Designing a minibinder against an SRPBCC domain protein

The target is an SRPBCC domain-containing protein from Gammaproteobacteria, possibly one domain of a longer chain. Its largely helical site mixes hydrophobic, polar and charged side chains.

Target sequence: MNRFSWYKRLNMKNDDLIIRKTFNCSKRQLFDAWSKASIMAQWFFAASEKFKNSTVESNFTVNGKFSVKMYFENGTDSQITGHYKEIIRYSLIVLTWNSSIARDSLVKLNFKEISPNRTELVLVQSLFPSEESRQAHNNGWDACLANLTRFIDSVY

Starting binder, 64 residues: PTEAELGAKLDILNSILFDTIKGIRKIAKEKGLSKEEEKKAIDAAKKVFRELKKPVYKEIGKLD

Predicted starting complex, target first:
Amino acid sequence: MNRFSWYKRLNMKNDDLIIRKTFNCSKRQLFDAWSKASIMAQWFFAASEKFKNSTVESNFTVNGKFSVKMYFENGTDSQITGHYKEIIRYSLIVLTWNSSIARDSLVKLNFKEISPNRTELVLVQSLFPSEESRQAHNNGWDACLANLTRFIDSVY
Amino acid sequence: PTEAELGAKLDILNSILFDTIKGIRKIAKEKGLSKEEEKKAIDAAKKVFRELKKPVYKEIGKLD
């Protein structure tokens, strides 16, 4: 690290990740894509040519646990786990997010219906252990939410 | 029907589509189809299965 680069916020670690994206569906449909494990399994993926499928286990209630397991063609898998901290039906989900590169990070999902068939999602992820972790999650979310757009456009 | 049962229906449809796409790719290679011809066939199969899955997503949407 260059010591003159310290003013580039090396002491400012773990800036929040913020993504705003609009989807061509109702607020309920977008919320269901996150709250219904059977639906989440259809769109949640890893951006890898070797990605095979996801499974999702979820007890969708405050303090309920969830697990997302991503399987790859070489027989390996990757897992995300957490629990729900807050749920306001069709409006807000707050959950913890444990991946191989972030322990107990926090994800906040806000759902705002702009019109009957257009809903904005605001995703905020915080409590990253490092800038590298934040950037990796940003890249993962960009790809994953692009797949959610394709899913929404193909289904609704 | 339960969410688990509806999810299983989606899994079956996805498995059949996966096998259909594999078959299309095999035929395209054997017959020397262009990449555009192959893509059109795959897209058509995806469209058919998208329509088959729509009622299942509607049923899941009723499970509030």

All structures and binding outcomes here are computed predictions, untested by experiment.

Initially, the binder's first helix sets E3 against target K36, A37 and S38, and L10 and N14 against target Q42. Its second helix reaches target R28, K36, I39, Q42, F151, S154 and V155. Each round alters the running best, and only improvements carry forward.

Is G61D, in the second helix, bad news for predicted binding? Yes, it is. Binder residue 61 keeps its backbone hydrogen bond to target R28 and adds a salt bridge there, but the new carboxylate also lies near target D32. Repulsion may outweigh the attraction.

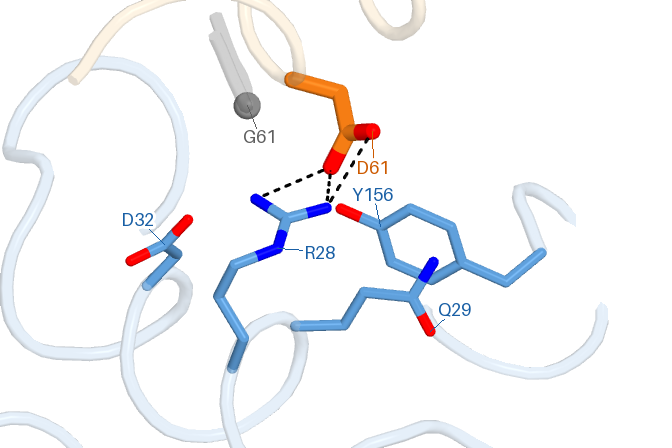
G61D beside target R28 and D32, with the old side chain gray, the new one orange and target residues blue. Dashes in these pictures mark polar contacts in a single prediction; a bond that most other predictions lack is treated as absent in the text.

Does predicted binding rise after G7S, G61S and D64N? No, it falls sharply. Beforehand, binder G7 grazes target S38, G61 bonds to target R28, and D64 in the tail lies near target R89. The variant has no reliable placement, so the cause stays unresolved.

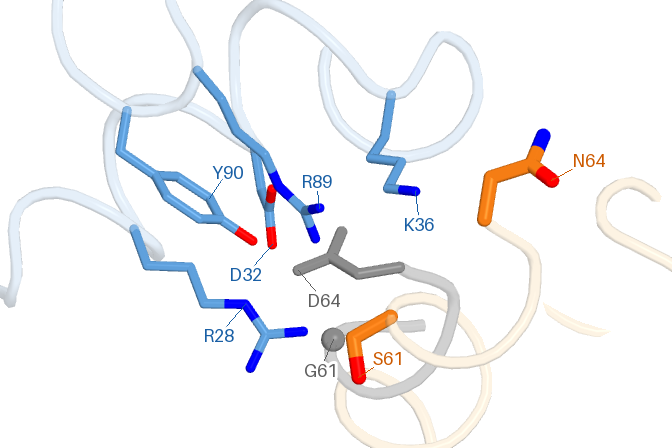
D64N and G61S with target R28, D32, K36, R89 and Y90.

Can the Y57M variant out-bind the running best? Yes, it is predicted to, and it takes over. On the second helix, methionine retains tyrosine's contacts with target F151 and V155, gives up Q42 and adds I39 and Y156. Binder K54 also settles against target V155. A flexible, nonpolar chain probably fits this hydrophobic patch better than a rigid ring.

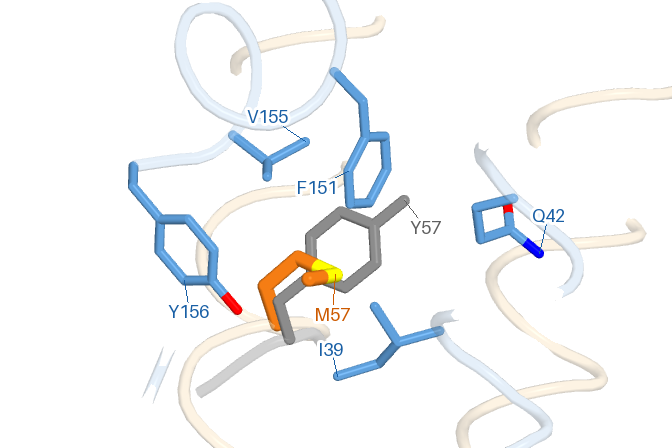
Y57M among target I39, Q42, F151, V155 and Y156.

Is I60D bad news for modelled binding? Yes, very bad. Binder I60, on the second helix, rests on target I39 and bonds through its backbone to target K36. With aspartate, no dependable complex emerges, plausibly because burying a charge against I39 is costly.

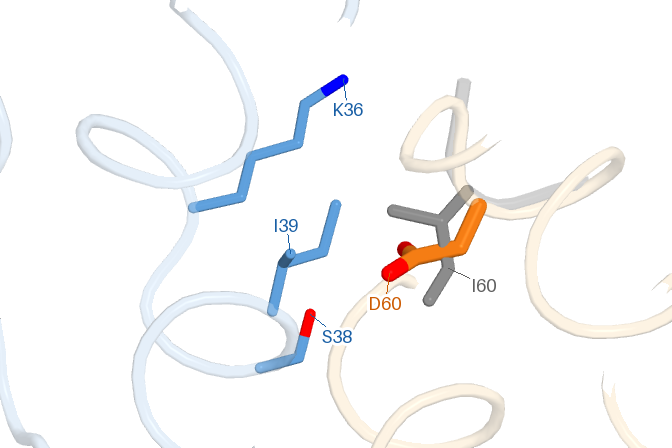
I60D laid onto the earlier design's pose, with target K36, S38 and I39.

Does computed binding rise after E3V, K53E and K54L? No, it drops steeply, and the binder's position becomes uncertain. Valine cannot reproduce E3's hydrogen bonds to target A37 and S38, and both replaced lysines lay against target V155. Any of these changes could contribute.

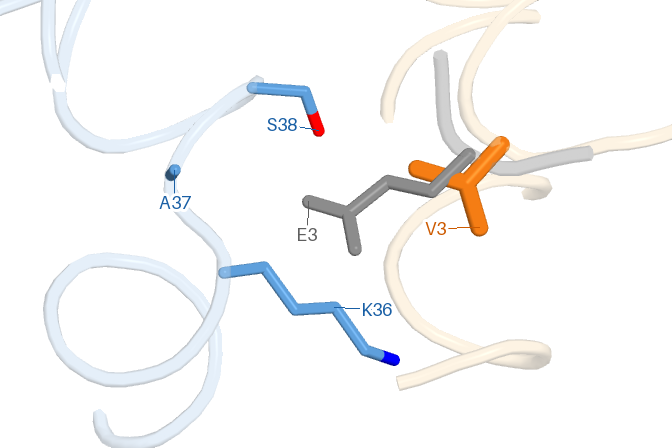
E3V laid onto the earlier design's pose, with target K36, A37 and S38.

Can E3A alone out-bind the running best? No, it is predicted to fall far short. Glutamate hydrogen-bonds to the backbone of target A37 and S38 and to the S38 side chain, whereas alanine merely brushes S38. Bonds from binder N14 to target Q42 and binder G61 to target R28 also vanish, suggesting that E3 steadies the wider interface.

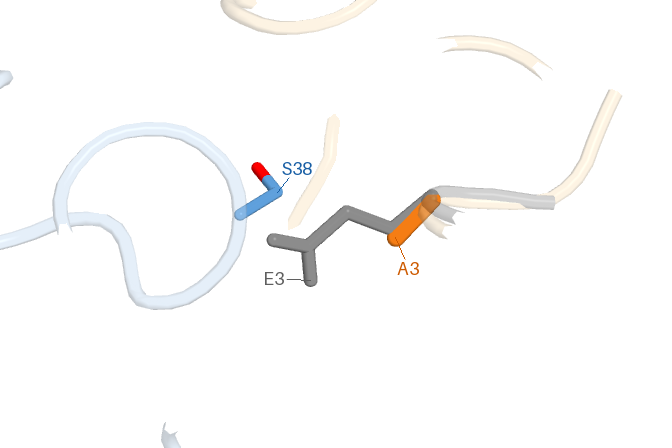
E3A near target S38, with the old binder laid onto the new pose.

Is L10N, in the first helix, bad news for predicted binding? Yes, severely so. Both side chains lie against target Q42, and binder F18 even gains contact with target E73, so the contacts do not explain the loss. Leucine's nonpolar bulk or stronger preference for helices may matter.

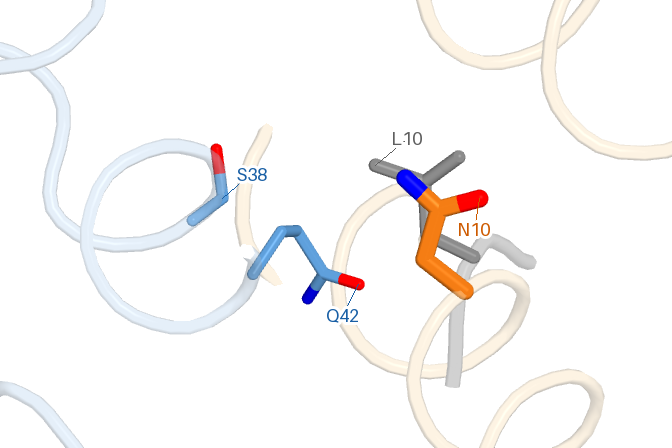
L10N beside target S38 and Q42.

Does modelled binding rise after F18R? Yes, it rises, and the change is kept. Neither residue at this first-helix position holds a steady target contact, although binder D64 gains a salt bridge to target R89. The benefit appears indirect.

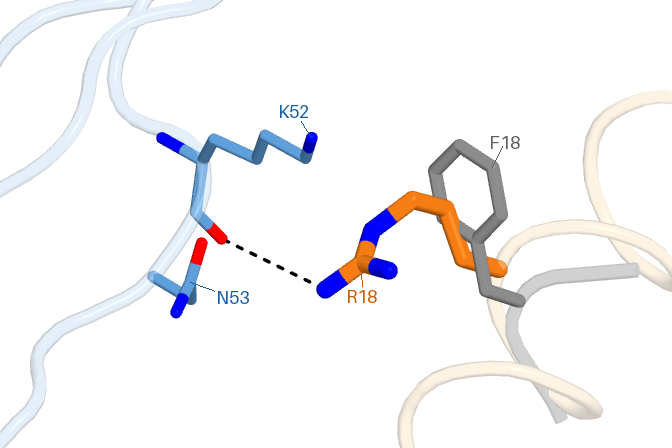
F18R with target K52 and N53.

Can the D43N variant out-bind the running best? No, the prediction is roughly a tie, so D43 stays. This second-helix position has no lasting target contact in either form, which may be why its charge matters little.

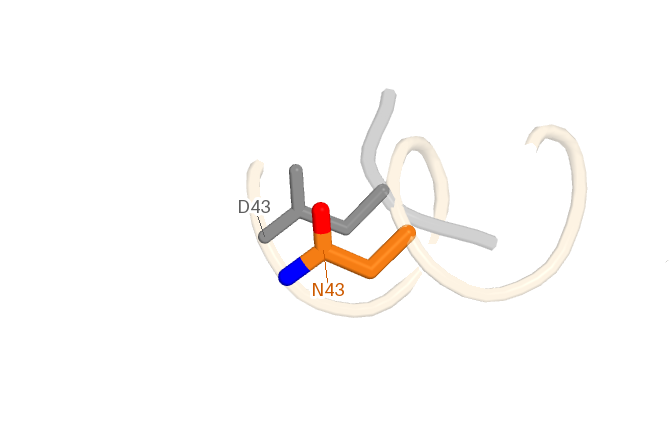
D43N, with no target residue close enough to draw.

Are D11Q, K40E and R50F bad news for predicted binding? No, they are good news, and all join the running best. Binder F50, on the second helix, extends arginine's packing on target S154 to V155, plausibly covering more hydrophobic surface. Binder residue 11 trades a hydrogen bond to target Q42 for glancing contacts, while residue 40 stays off the interface. Elsewhere, binder K53 gains a hydrogen bond to Q42 and the D64 salt bridge disappears. This round alone cannot assign credit.

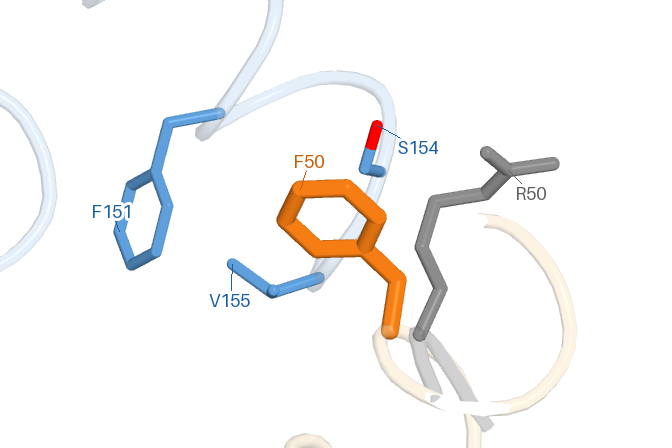
R50F beside target F151, S154 and V155.

Does computed binding rise after E3H, R18S and D64Q? No, it falls. Histidine still bonds to target S38 but loses glutamate's hold on the A37 and S38 backbone, a likely cost. Binder residue 18 also loses faint contact with target K52 and N53, while residue 64 keeps its light contacts.

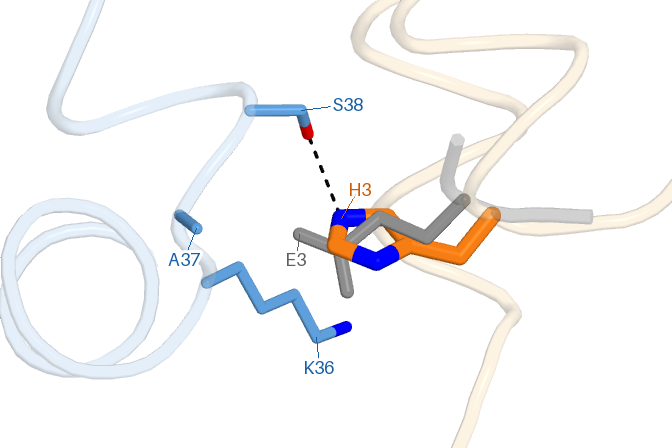
E3H beside target K36, A37 and S38.

Can a variant with G7Y, M57E and I60L out-bind the running best? No, it is predicted to fall far short, with no trustworthy pose. Glutamate brings charge where binder M57 meets the hydrophobic patch, tyrosine may crowd target S38, and leucine reshapes the side chain facing target I39. Their effects cannot be separated.

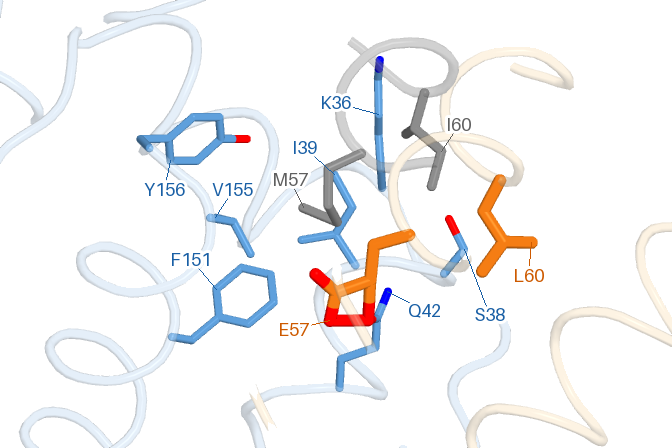
M57E and I60L with target K36, I39, F151, V155 and Y156.

Are K54N, I60L and D64N bad news for modelled binding? Yes, they are. Binder N54 exchanges packing on target V155 for a bond to its backbone, and binder F50 loses V155 too. Binder L60 still meets target I39 but drops the backbone bond to K36, while residue 64 remains peripheral. Poorer coverage of V155 is one possible cause.

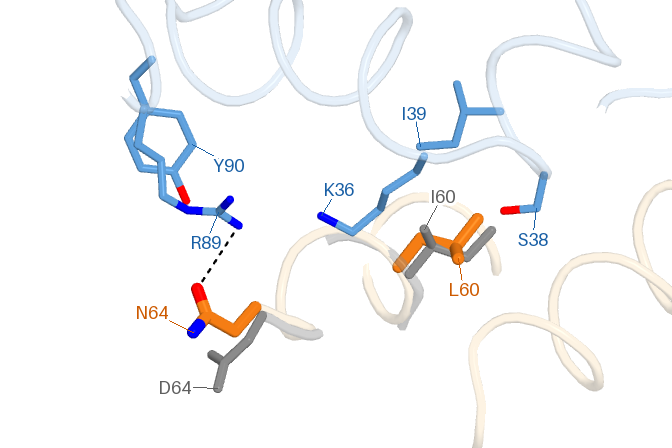
I60L and D64N with target K36, I39, R89 and Y90.

Does predicted binding rise after Q11A, N14H and K54S? No, it declines. Binder residue 14 switches its hydrogen bond from target Q42 to the backbone of target K52, and A11 only skims Q42. Binder S54 bonds to the backbone of target V155 instead of packing against it. Either exchange could be unfavorable.

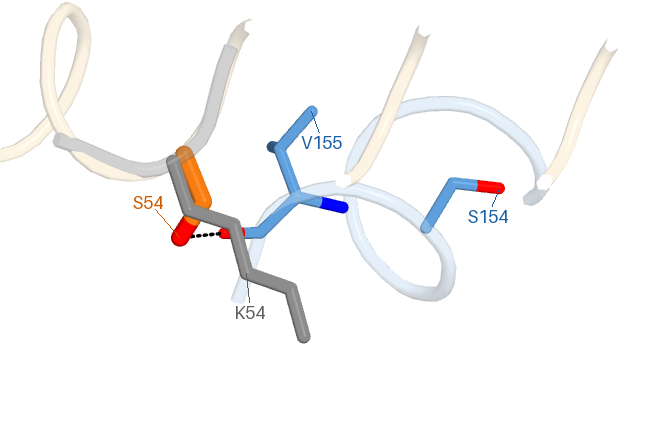
K54S beside target S154 and V155.

Can K54M alone out-bind the running best? No, its computed binding is much weaker. Methionine preserves the packing on target V155, though binder M57 loses target Y156. The neighboring fit may be disturbed, but the contacts hardly explain so large a drop.

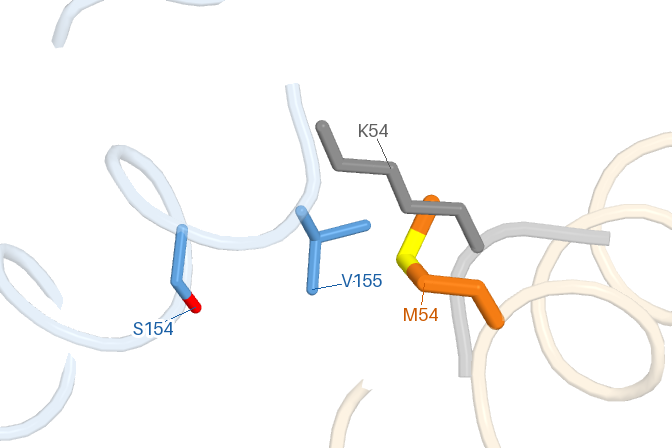
K54M beside target S154 and V155.

Are R18S, F50M and L63Q bad news for predicted binding? Yes, they weaken it. Binder M50 keeps target S154 but loses V155, and S18 gives up arginine's light touch on target K52 and N53. In the tail, binder Q63 retains the backbone bonds to target R28 and K36. Losing the ring may contribute, though it is not isolated here.

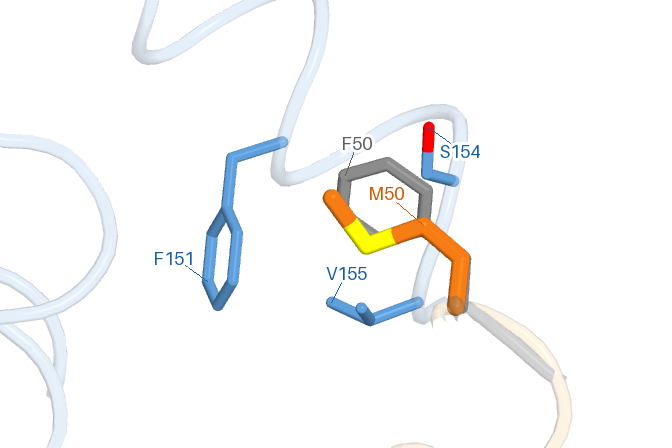
F50M beside target F151, S154 and V155.

Does modelled binding rise after the reversal F50R? No, it falls. Arginine keeps target S154 and bonds to the backbone of D153 and Y156, yet leaves V155. Binder K53, K54 and L63 also lose interactions with target Q42, V155 and R28, respectively. This single change supports phenylalanine, whose packing seems worth more than the added hydrogen bonds.

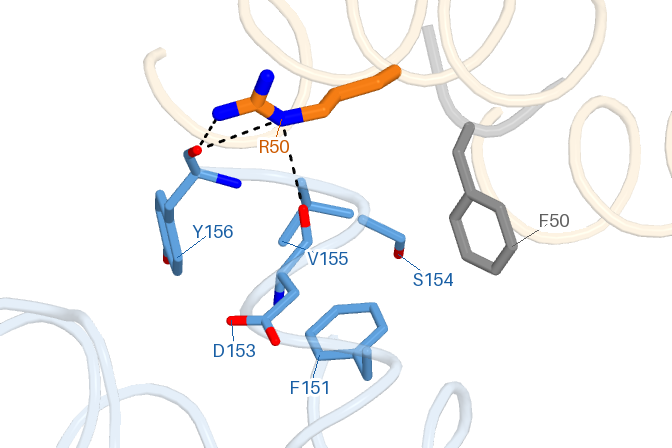
F50R with target D153, S154, V155 and Y156.

Can the L10Q variant out-bind the running best? No, it is predicted to fall short. Glutamine rests against target Q42 as leucine does, so contacts again offer no explanation. Both amides tried here lose ground, suggesting a preference for a nonpolar side chain.

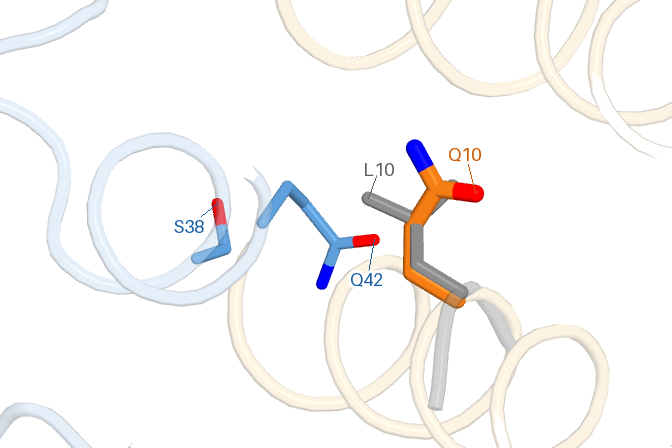
L10Q beside target S38 and Q42.

Are E3R, R18Y and L63Y bad news for computed binding? Yes, very bad, and the binder sits differently. Binder R3 moves to target V56 and E57, Y18 occupies the patch around target F151 and V155, and residue 63 loses its bonds to target R28 and K36. Reversing E3's charge may help release the original arrangement.

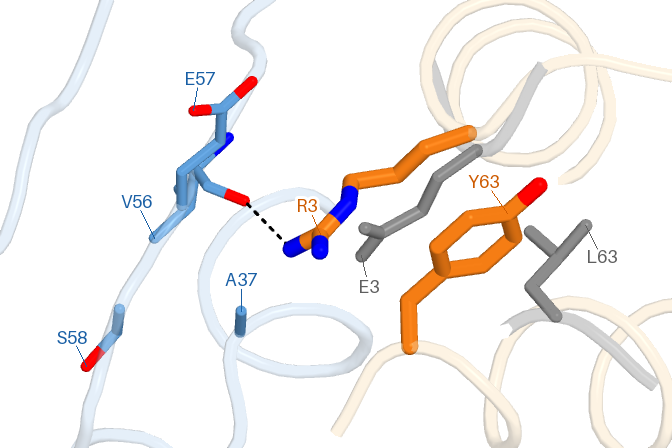
E3R and L63Y with target A37, V56, E57 and S58, the old binder laid onto the new pose.

The best design overall carries D11Q, F18R, K40E, R50F and Y57M. It is predicted to bind far better than the start, with a confidently modelled interface.

Final sequence: PTEAELGAKLQILNSILRDTIKGIRKIAKEKGLSKEEEKEAIDAAKKVFFELKKPVMKEIGKLD

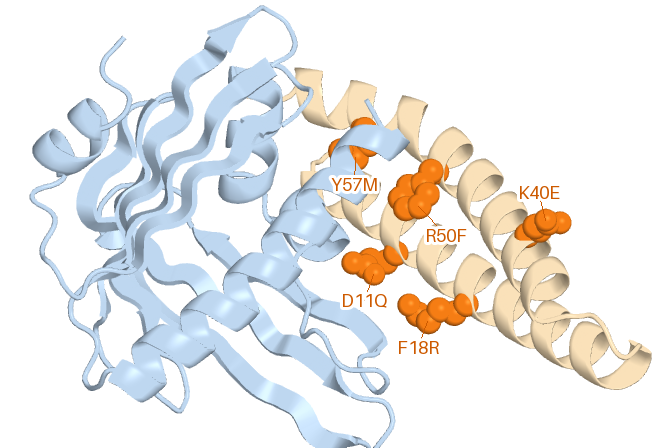
The whole final complex, with the target pale blue, the binder pale orange and side chains that differ from the start as orange spheres.

The predictions favor a binder that covers the target's hydrophobic patch and holds the polar groups around it. On the second helix, that means flexible, nonpolar M57 against target I39, F151, V155 and Y156, aromatic F50 over target S154 and V155, and branched I60 on target I39. Binder lysines 53 and 54 add packing on V155, with K53 also bonding to target Q42.

On the first helix, they favor glutamate at position 3 for target A37 and S38, and nonpolar L10 with hydrogen-bonding N14 at target Q42, although N14 is never varied alone. Arginine is preferred to phenylalanine at position 18 for unclear reasons. Binder G61 contributes through its backbone at target R28, as does L63 at R28 and K36.

The predictions argue against removing the carboxylate at binder position 3, putting amides at 10, replacing K54, or placing acids against the hydrophobic patch or beside target D32. Around target V155, they favor keeping the packing over trading it for hydrogen bonds.